The target is the crossover junction endodeoxyribonuclease RusA from Oxalobacter. The site covers one face of a β-sheet, its N-terminal strand, and the nearby end of a helix with the loop that follows. All structures here are models, and every effect on binding is a prediction drawn from them, not a measurement.

Target sequence: MIELTLPYPISANRYWRTYLPRGCAAPVTTVSPEARAYQNRVRRAAREAGVLCPFPGRVAVSYVLYPKRPLDWVRRQRMNPARWDDSVQCMDLDNAQKVLFDAMEGIVYENDNLIRRIEGERAVPDGDARVLVTVEPIEDLVEPVADDSQDVDEASGNLPLDKRFLVNCRVMTPTGRMARVRRYLVGSSKKDHFERLICEYADGKRTNDWVTLQPQFLVKLD

Starting nanobody (VHH): QVQLVESGGGMVQPGGSLRLSCAASGFTFSYHGMAWVRRAPGKGPEWVSTITLLGRSTYYADSVKGRFTISRDNAKNTLYLQMNSLKPEDTALYYCARLRQVFDPGDLGALDYWGQGTQVTVSS

In silico complex, binder last:
Amino acid sequence: MIELTLPYPISANRYWRTYLPRGCAAPVTTVSPEARAYQNRVRRAAREAGVLCPFPGRVAVSYVLYPKRPLDWVRRQRMNPARWDDSVQCMDLDNAQKVLFDAMEGIVYENDNLIRRIEGERAVPDGDARVLVTVEPIEDLVEPVADDSQDVDEASGNLPLDKRFLVNCRVMTPTGRMARVRRYLVGSSKKDHFERLICEYADGKRTNDWVTLQPQFLVKLD
Amino acid sequence: QVQLVESGGGMVQPGGSLRLSCAASGFTFSYHGMAWVRRAPGKGPEWVSTITLLGRSTYYADSVKGRFTISRDNAKNTLYLQMNSLKPEDTALYYCARLRQVFDPGDLGALDYWGQGTQVTVSS
């Protein structure tokens, strides 16, 4: 799970440049110097928050775009308490989303075509212009199994945990940290079918740095 | 200074319900995910539930899933835990806690500030 406060996106017109190179039949689209500056601000915010590596798996992305609160906001709110923020200038969500998602690729997640769910919202302004982002891992599809040849956990419909993850295999957590699977946990009752993996972080910064996660929060690296 | 103040604890019979509240101040509440953690008598801390900074995603320990509901009101800087179908095993001191901006769900090491806790006692 990654939650970031990022700078308010620059406009799409400033992010991408389209031009026709001399001697070429077709125009070329590339990122601008302003786009690279925005990407660097995103990279800095991600590193300060503790994002170590782009997440390689499937993700859901949700965001909320905060326009800058105008200096006269108290007057506007008094005049129309229910809808005063409709008068505040704000980027269209689709334009902001396009810029934001491109800028996060290679920093927060590896590939934006693994984004499986998107939720965007424009917020009532409360101060500075910014965007709040949540990036959440999504579980992989369940592989089909033959009914007569393999045990299947009735609650999850997945293969047994020891067939999906080997002890000591490398995994990536949603925060971009590498870990190794050390042990398996299974629910303690008929109503508790949730499987968990006890993982030790592999980045070597702390001793006894362990986390217990359900399989959907992990991506196999081996 | 960061402050987290829990309330709404008390004594209840098995099968009963309680609603915990946590008032947050001293930081921008909407910038942080929040969690509930509990400490049962004679045990270490146990993660109970997590909610993302906008309340769009929620996570639960298996022992409470289907019975407990985490929610938040960012306009009131308040975190909630609705606890239904309470069991004697739910008896604990319940803490409101703030998440770092990057966290793995269920990782207690991602909790940077804790409240004082509110006691929940479930007994016949």
């Amino acid at each position: 799970m990654i939650e970031l406060t990022l700078p308010y996106p620059i406009s799409a017109n400033r992010y991408w440049r389209t031009y026709l190179p001399r001697g070429c039949a077709a125009p070329v689209t590339t990122v601008s110097p302003e786009a690279r500056a925005y990407q660097n601000r995103v990279r800095r915010a991600a590193r300060e928050a503790g994002v170590l590596c782009p997440f390689p798996g499937r993700v859901a992305v949700s965001y909320v775009l905060y326009p800058k609160r105008p200096l006269d906001w108290v007057r506007r709110q008094r005049m129309n308490p229910a809808r005063w923020d409709d008068s505040v200038q704000c980027m269209d969500l689709d334009n902001a989303q396009k810029v934001l998602f491109d800028a996060m690729e290679g920093i927060v997640y590896e590939n934006d075509n693994l984004i499986r769910r998107i939720e965007g919202e424009r917020a009532v302004p409360d101060g500075d212009a910014r965007v709040l982002v949540t990036v959440e891992p999504i579980e992989d599809l369940v592989e089909p199994v033959a009914d007569d040849s393999q045990d299947v956990d009735e609650a999850s419909g997945n293969l047994p945990l020891d067939k999906r993850f080997l002890v000591n295999c490398r995994v990536m957590t949603p925060t971009g940290r590498m870990a190794r699977v050390r042990r398996y946990l299974v629910g303690s009752s008929k109503k508790d079918h949730f499987e968990r993996l006890i993982c030790e972080y592999a980045d070597g910064k702390r001793t006894n740095d362990w986390v217990t996660l359900q399989p959907q929060f992990l991506v196999k690296l081996d | 200074q960061v402050q987290l103040v829990e309330s709404g604890g008390g004594m209840v019979q098995p099968g009963g319900s309680l609603r915990l509240s946590c008032a947050a101040s001293g930081f921008t509440f909407s910038y942080h995910g929040m969690a509930w953690v509990r400490r049962a008598p004679g045990k270490g801390p146990e993660w109970v539930s997590t909610i993302t900074l906008l309340g769009r995603s929620t996570y639960y320990a298996d022992s409470v899933k289907g019975r407990f509901t985490i929610s938040r009101d960012n306009a009131k800087n308040t975190l909630y835990l609705q606890m239904n179908s309470l069991k004697p095993e739910d008896t604990a001191l319940y803490y409101c806690a703030r998440l770092r901006q990057v966290f793995d769900p269920g990782d207690l090491g991602a909790l940077d500030y804790w409240g004082q806790g509110t006691q929940v006692t479930v007994s016949s």

Numbering is sequential along each chain and follows no antibody scheme. In the starting design, CDR1 and CDR2 lie on the sheet, while the CDR3 backbone pairs with the target's first strand. Each candidate is made from and compared with the template, the best design so far.

The first candidate combines Gly33→Ala in CDR1 with Val102→Asn and Phe103→Leu in CDR3, and it ranks worse. In the template, Gly33 grazes target Glu3, Val102 rests against target Ile2, Ala49, Gly50 and Thr175, and Phe103 covers target Met1 and Glu3. The candidate has no reliable pose. Poorer nonpolar packing is plausible, but no single replacement can be blamed.

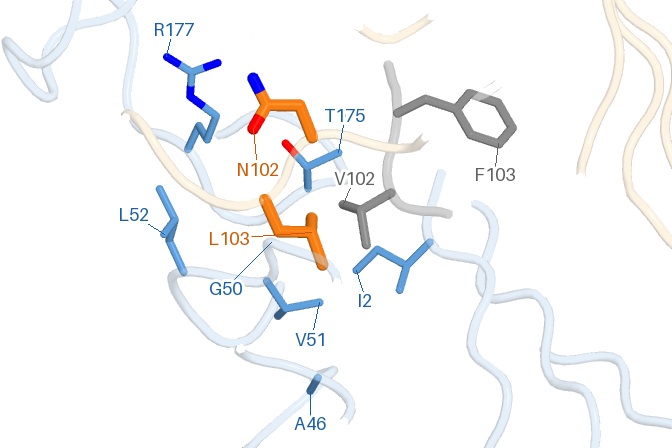
Val102→Asn and Phe103→Leu are overlaid on the template's pose near target Ile2, Gly50 and Val51, with old side chains gray, new ones orange and target residues blue. Throughout, dashed lines are the polar contacts of just the one model drawn; the text counts only contacts that most of the models share.

Asp107→Gly in CDR3 ranks worse. The aspartate lies against target Val211, whereas the glycine candidate cannot be placed with confidence. Glycine removes the side chain and frees the backbone, which may loosen the loop.

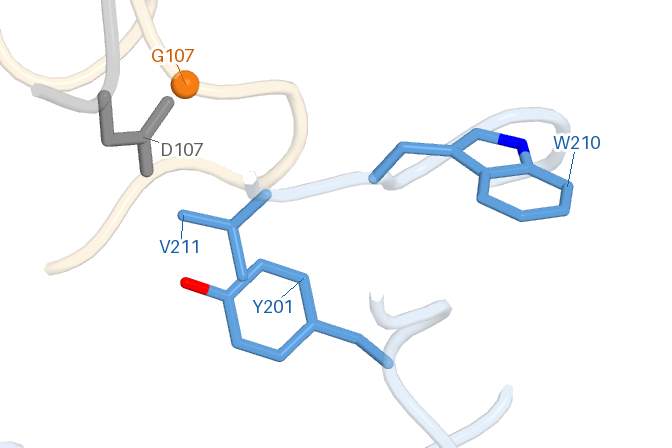
Asp107→Gly is overlaid on the template's pose beside target Tyr201, Trp210 and Val211.

With Leu53→Met in CDR2, the design ranks far better. Methionine keeps the backbone hydrogen bond to target Glu3 and the packing against target Glu3 and Leu132, and it also reaches target Val133. Its longer, unbranched side chain probably follows the sheet more closely than leucine can. This candidate becomes the template.

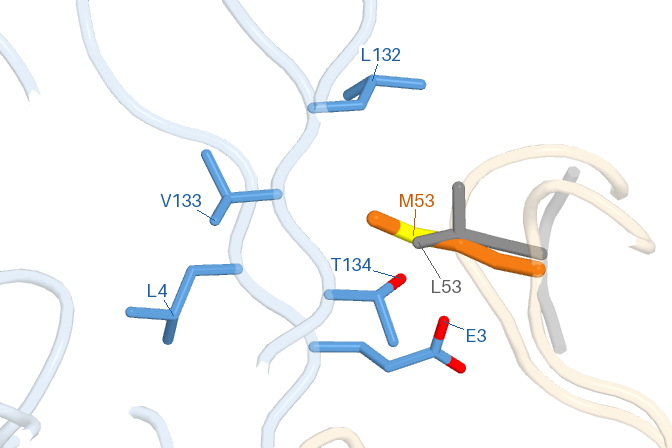
Leu53→Met is shown with target Glu3, Leu132 and Val133.

Together, Leu54→Arg in CDR2 and Val102→Thr and Asp107→Thr in CDR3 rank far worse. In the template, Leu54 covers target Ser62, Tyr63, Val64 and Leu132, Val102 meets target Ile2, Gly50 and Val51, and Asp107 has no lasting partner. No dependable pose emerges. Placing polar groups on two largely nonpolar patches could be the cause, though the effects cannot be separated.

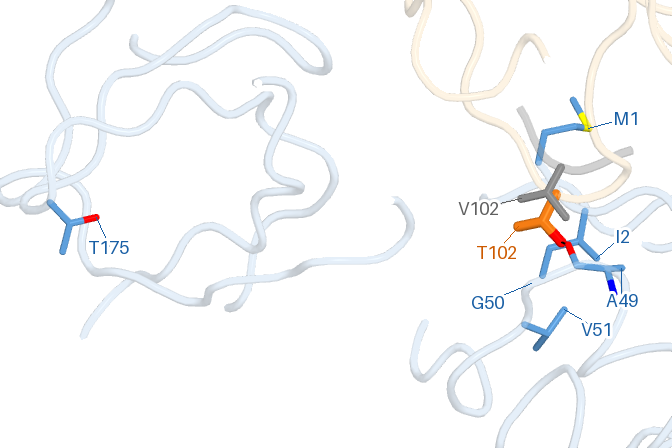
Val102→Thr is shown near target Ile2, Gly50 and Val51.

Val102→Ala ranks worse. Alanine stays against target Gly50 and Val51 and adds packing and a backbone hydrogen bond with target Ala49, but it no longer reaches target Ile2. Elsewhere in the binder, Leu54 loses much of its hold on the sheet. These losses seem to outweigh gains that include a hydrogen bond from Gln101 to target Thr5.

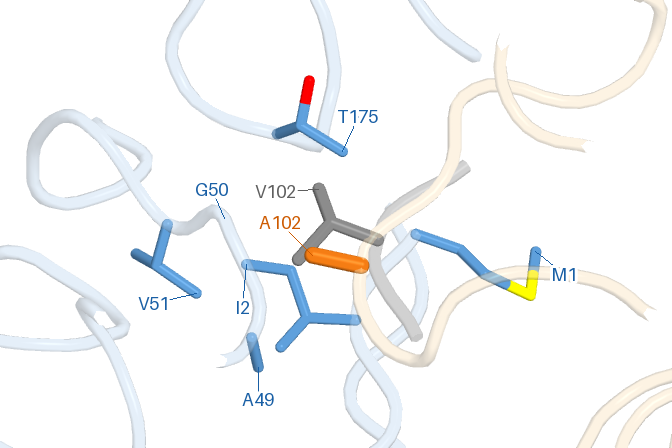
Val102→Ala is shown among target Ile2, Ala49, Gly50 and Val51.

The candidate carrying Asp104→Ile in CDR3 also ranks worse. Aspartate only brushes target Met1, and isoleucine finds no stable contact. The binder shifts, separating Thr52 from target Thr134 and Leu54 from target Ser62, so the cost may arise indirectly in CDR2.

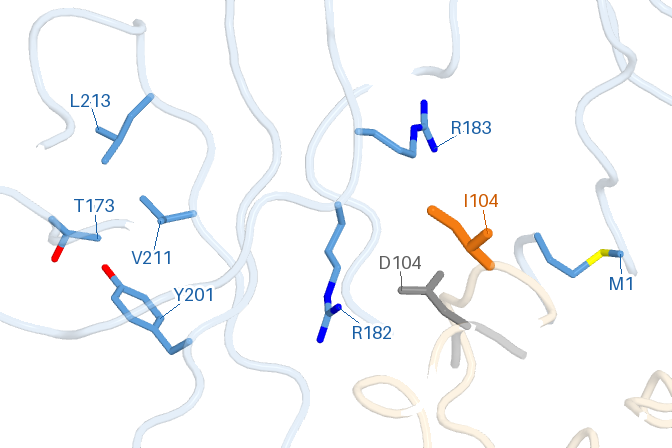
Asp104→Ile is shown with target Met1, Thr173, Tyr201 and Leu213.

Gln101→Phe in CDR3 ranks worse. Both residues pair with the backbone of target Glu3 and touch target Ala49, so the ring gains no new partner. The pose moves and Thr52 loses target Thr134, suggesting that the added bulk is awkward to accommodate.

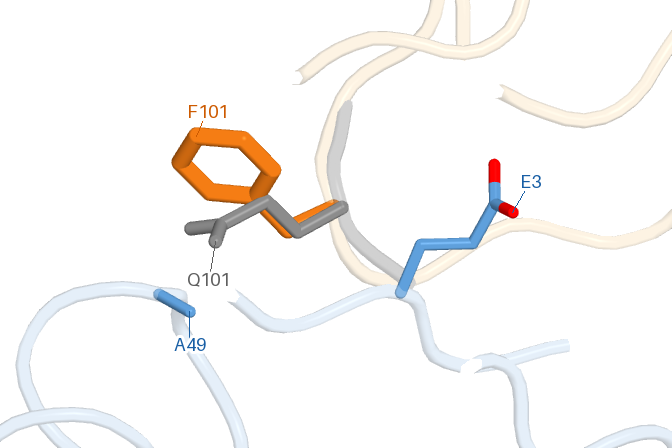
Gln101→Phe is shown near target Glu3 and Ala49, with the template overlaid on the candidate's pose.

Asp104→Asn ranks better. Where aspartate makes only glancing contact with target Met1, asparagine hydrogen-bonds to the backbone of target Met172 and Phe217 and lies against target Thr173, Pro174 and Val219. The pose adjusts, and Asp107 also meets target Val219. The amide is similar in size to the carboxylate but can donate hydrogen bonds, which may suit this stretch of backbone. The template now carries Met53 and Asn104.

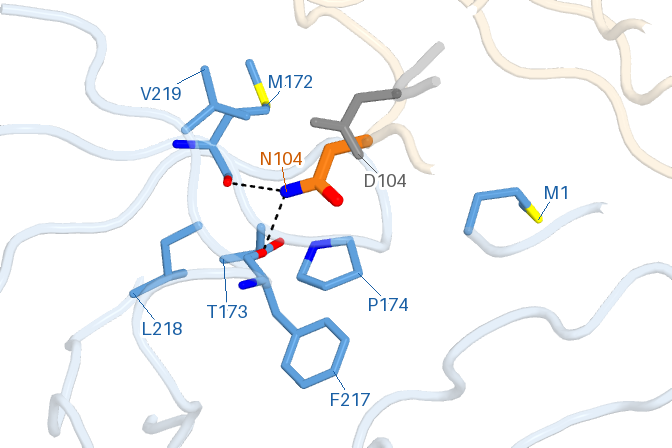
Asp104→Asn is shown with target Met172, Thr173, Pro174, Phe217 and Val219.

With Val102→Ile, the candidate ranks far worse. Isoleucine retains target Gly50 and Val51 but trades target Ile2 for Ala49. Alanine gives up the same contact, so valine may be the size that fits here, although this small rearrangement hardly explains so large a drop.

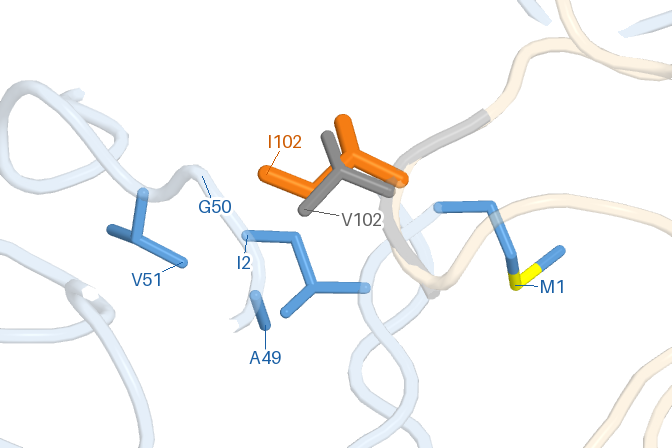
Val102→Ile is shown beside target Ile2, Ala49, Gly50 and Val51.

Pro105→Thr in CDR3 ranks far worse. Proline sits against target Thr175 and Gly176, while threonine has no persistent contact. Asn104 loses its bond to target Met172, and Thr52 and Leu54 lose target Thr134 and Ser62, respectively. The proline ring probably holds the loop in a shape that helps seat the whole binder.

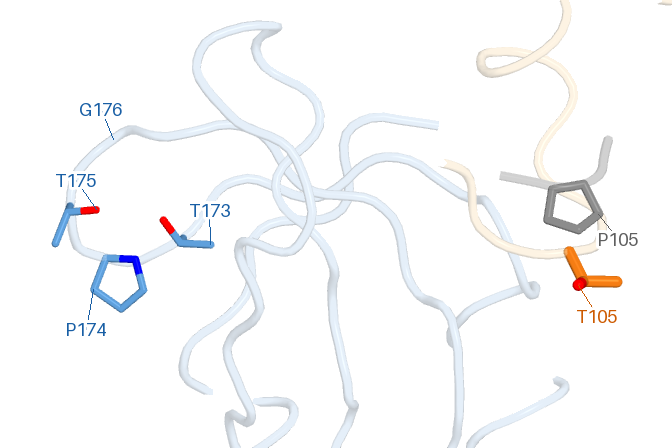
Pro105→Thr is shown beside target residues Thr173 through Gly176.

The replacement Asn104→Lys ranks worse. Lysine keeps none of asparagine's hydrogen bonds or packing, and Asp107 parts from target Val219. Lysine can also donate hydrogen bonds, so its length or charge seems the likelier problem.

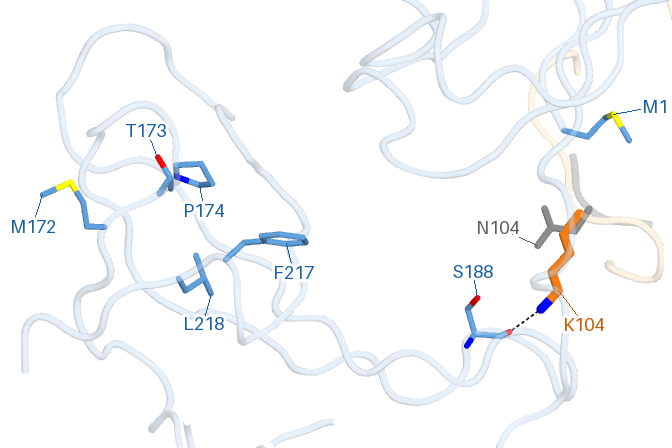
Asn104→Lys is shown near target Met172, Thr173, Pro174 and Phe217.

Made together in CDR3, Gln101→Leu, Val102→Phe and Phe103→Arg rank far worse. In the template, Gln101 and Phe103 pair with the backbone of target Glu3 and Met1, and Val102 sits between them against target Ile2, Gly50 and Val51. The candidate's placement on the target is uncertain. A large ring at the size-sensitive position 102 could disturb this pairing, but either neighboring replacement may contribute.

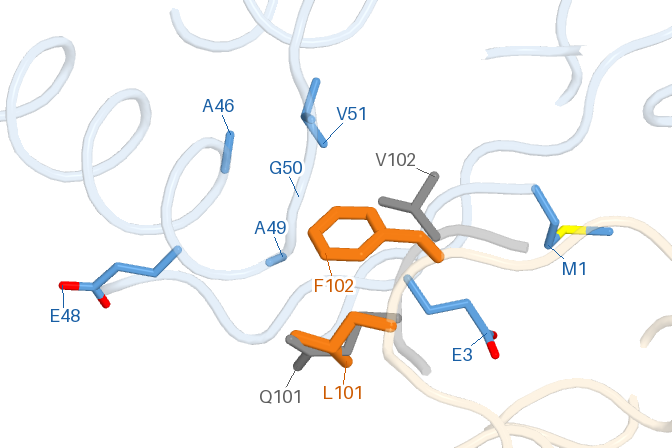
Val102→Phe and Gln101→Leu are overlaid on the template's pose near target Met1, Glu3, Ala49, Gly50 and Val51.

A candidate combining Ser30→Leu in CDR1 with Gln101→Lys and Asn104→Ile ranks about level with the template, which is retained. Leu30 settles against target Leu132, which serine only skims. Lys101 preserves glutamine's contacts with target Glu3 and Ala49, while Ile104 gives up all of asparagine's. Arg56 exchanges packing on target Ser62 for a hydrogen bond, and Asp107 loses target Val219. Gains and losses may simply cancel.

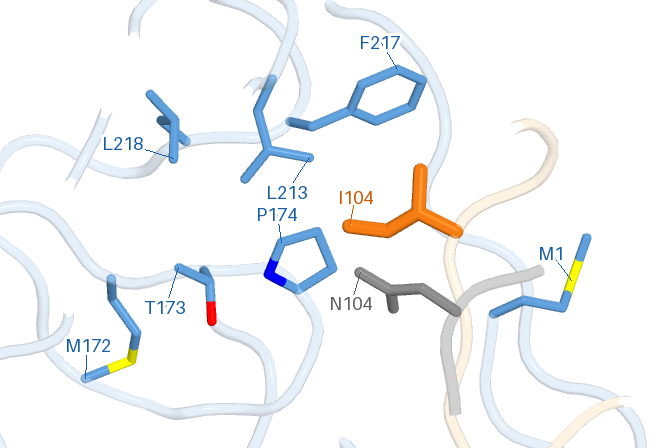
Asn104→Ile is shown near target Met172, Thr173, Pro174 and Phe217.

Thr52→Ile in CDR2 ranks far worse. Both side chains touch target Met1 and Thr134, but with isoleucine the binder moves. Leu54 parts from target Tyr63, and Arg56 loses both its packing against target Ser62 and its hydrogen bond to the backbone of target Tyr63. The larger side chain, which lacks a hydroxyl, may push the rest of CDR2 out of position.

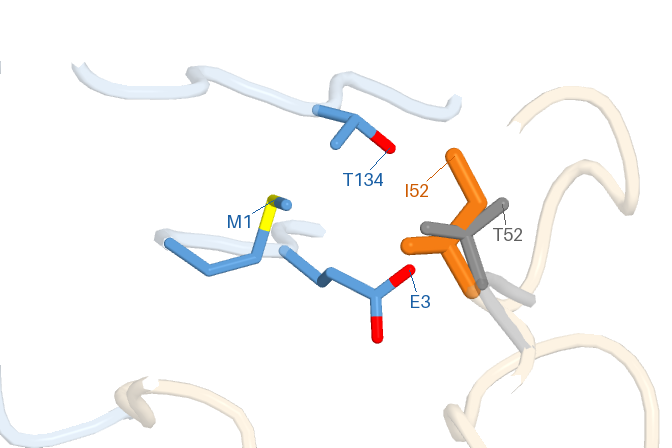
Thr52→Ile is shown with target Met1, Glu3 and Thr134, with the template overlaid on the candidate's pose.

With Arg56→Tyr in CDR2, the design ranks far worse. Arginine forms salt bridges with target Glu119 and Glu121 and hydrogen-bonds to the backbone of target Tyr63 and Glu119. Tyrosine still lies against target Ser62 and Glu119, but that polar network shrinks to a hydrogen bond with target Glu121. In CDR3, Val102 loses target Val51, and Asn104 loses target Met172 and Thr173. A neutral ring is probably a poor substitute for a positive charge beside these carboxylates.

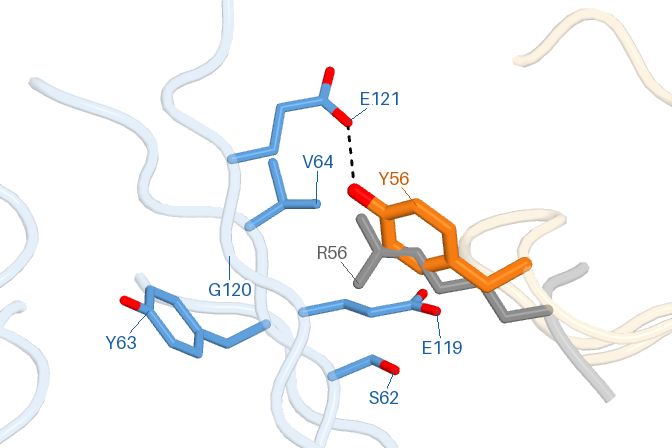
Arg56→Tyr is shown with target Ser62, Tyr63, Glu119 and Glu121.

The combination of Ser30→Leu in CDR1 with Leu99→Tyr and Gln101→Lys in CDR3 ranks better and becomes the template. Leu30 again turns a light touch on target Leu132 into steady packing, and Lys101 keeps the contacts with target Glu3 and Ala49. Neither leucine nor tyrosine at position 99 has a lasting target partner. Tyr31 and Arg56 lose their packing against target Arg130 and Ser62, respectively, and Asn104 loses its bond to target Met172. The nonpolar contact at position 30 may help, as may a positive charge near target Glu3, but the contacts explain the gain only partly, and no replacement can be credited alone.

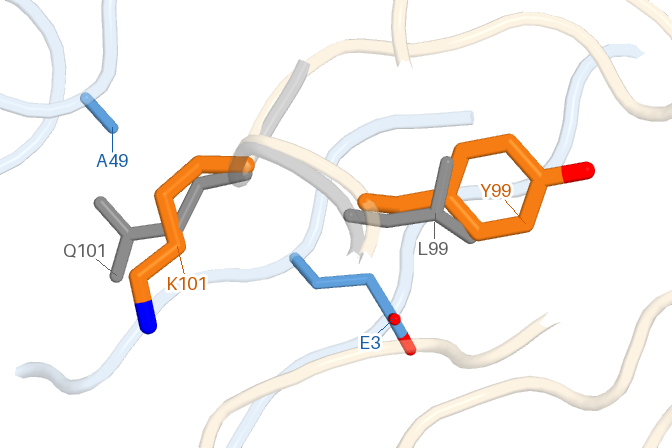
Gln101→Lys and Leu99→Tyr are shown with target Glu3 and Ala49.

This last template is the best design overall and ranks far better than the start, with a confidently predicted interface. It carries Ser30→Leu, Leu53→Met, Leu99→Tyr, Gln101→Lys and Asp104→Asn.

Final nanobody: QVQLVESGGGMVQPGGSLRLSCAASGFTFLYHGMAWVRRAPGKGPEWVSTITMLGRSTYYADSVKGRFTISRDNAKNTLYLQMNSLKPEDTALYYCARYRKVFNPGDLGALDYWGQGTQVTVSS

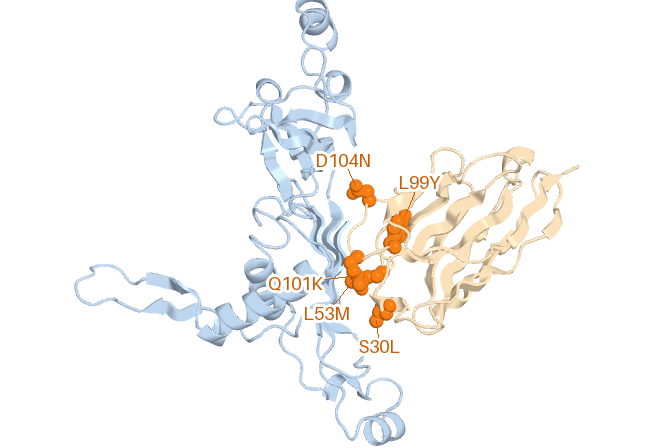
The final complex is shown with the target pale blue, the binder pale orange and the side chains that differ from the start as orange spheres.

The predictions favor a binder that covers the sheet around target Leu132 with nonpolar side chains: Leu30 and Tyr31 from CDR1, and Met53 and Leu54 from CDR2. Of these, the flexible methionine has the clearest support. Around that patch, they favor a small threonine at position 52 and an arginine at 56 facing target Glu119 and Glu121. Binder Ser57 and Tyr59 hydrogen-bond to target Glu136, though neither is varied here.

In CDR3, the models favor backbone pairing of positions 101 and 103 with the target's first strand, using a flexible glutamine or lysine at 101, valine at 102 and the original phenylalanine at 103. Asparagine is preferred at 104 and proline at 105, although neither is among the final model's steady contacts, so part of their value may lie in shaping the loop. The predictions argue against resizing Val102, putting isoleucine at 52 or an aromatic ring at 101, giving up the arginine at 56, and loosening CDR3 by removing Pro105 or placing glycine at 107.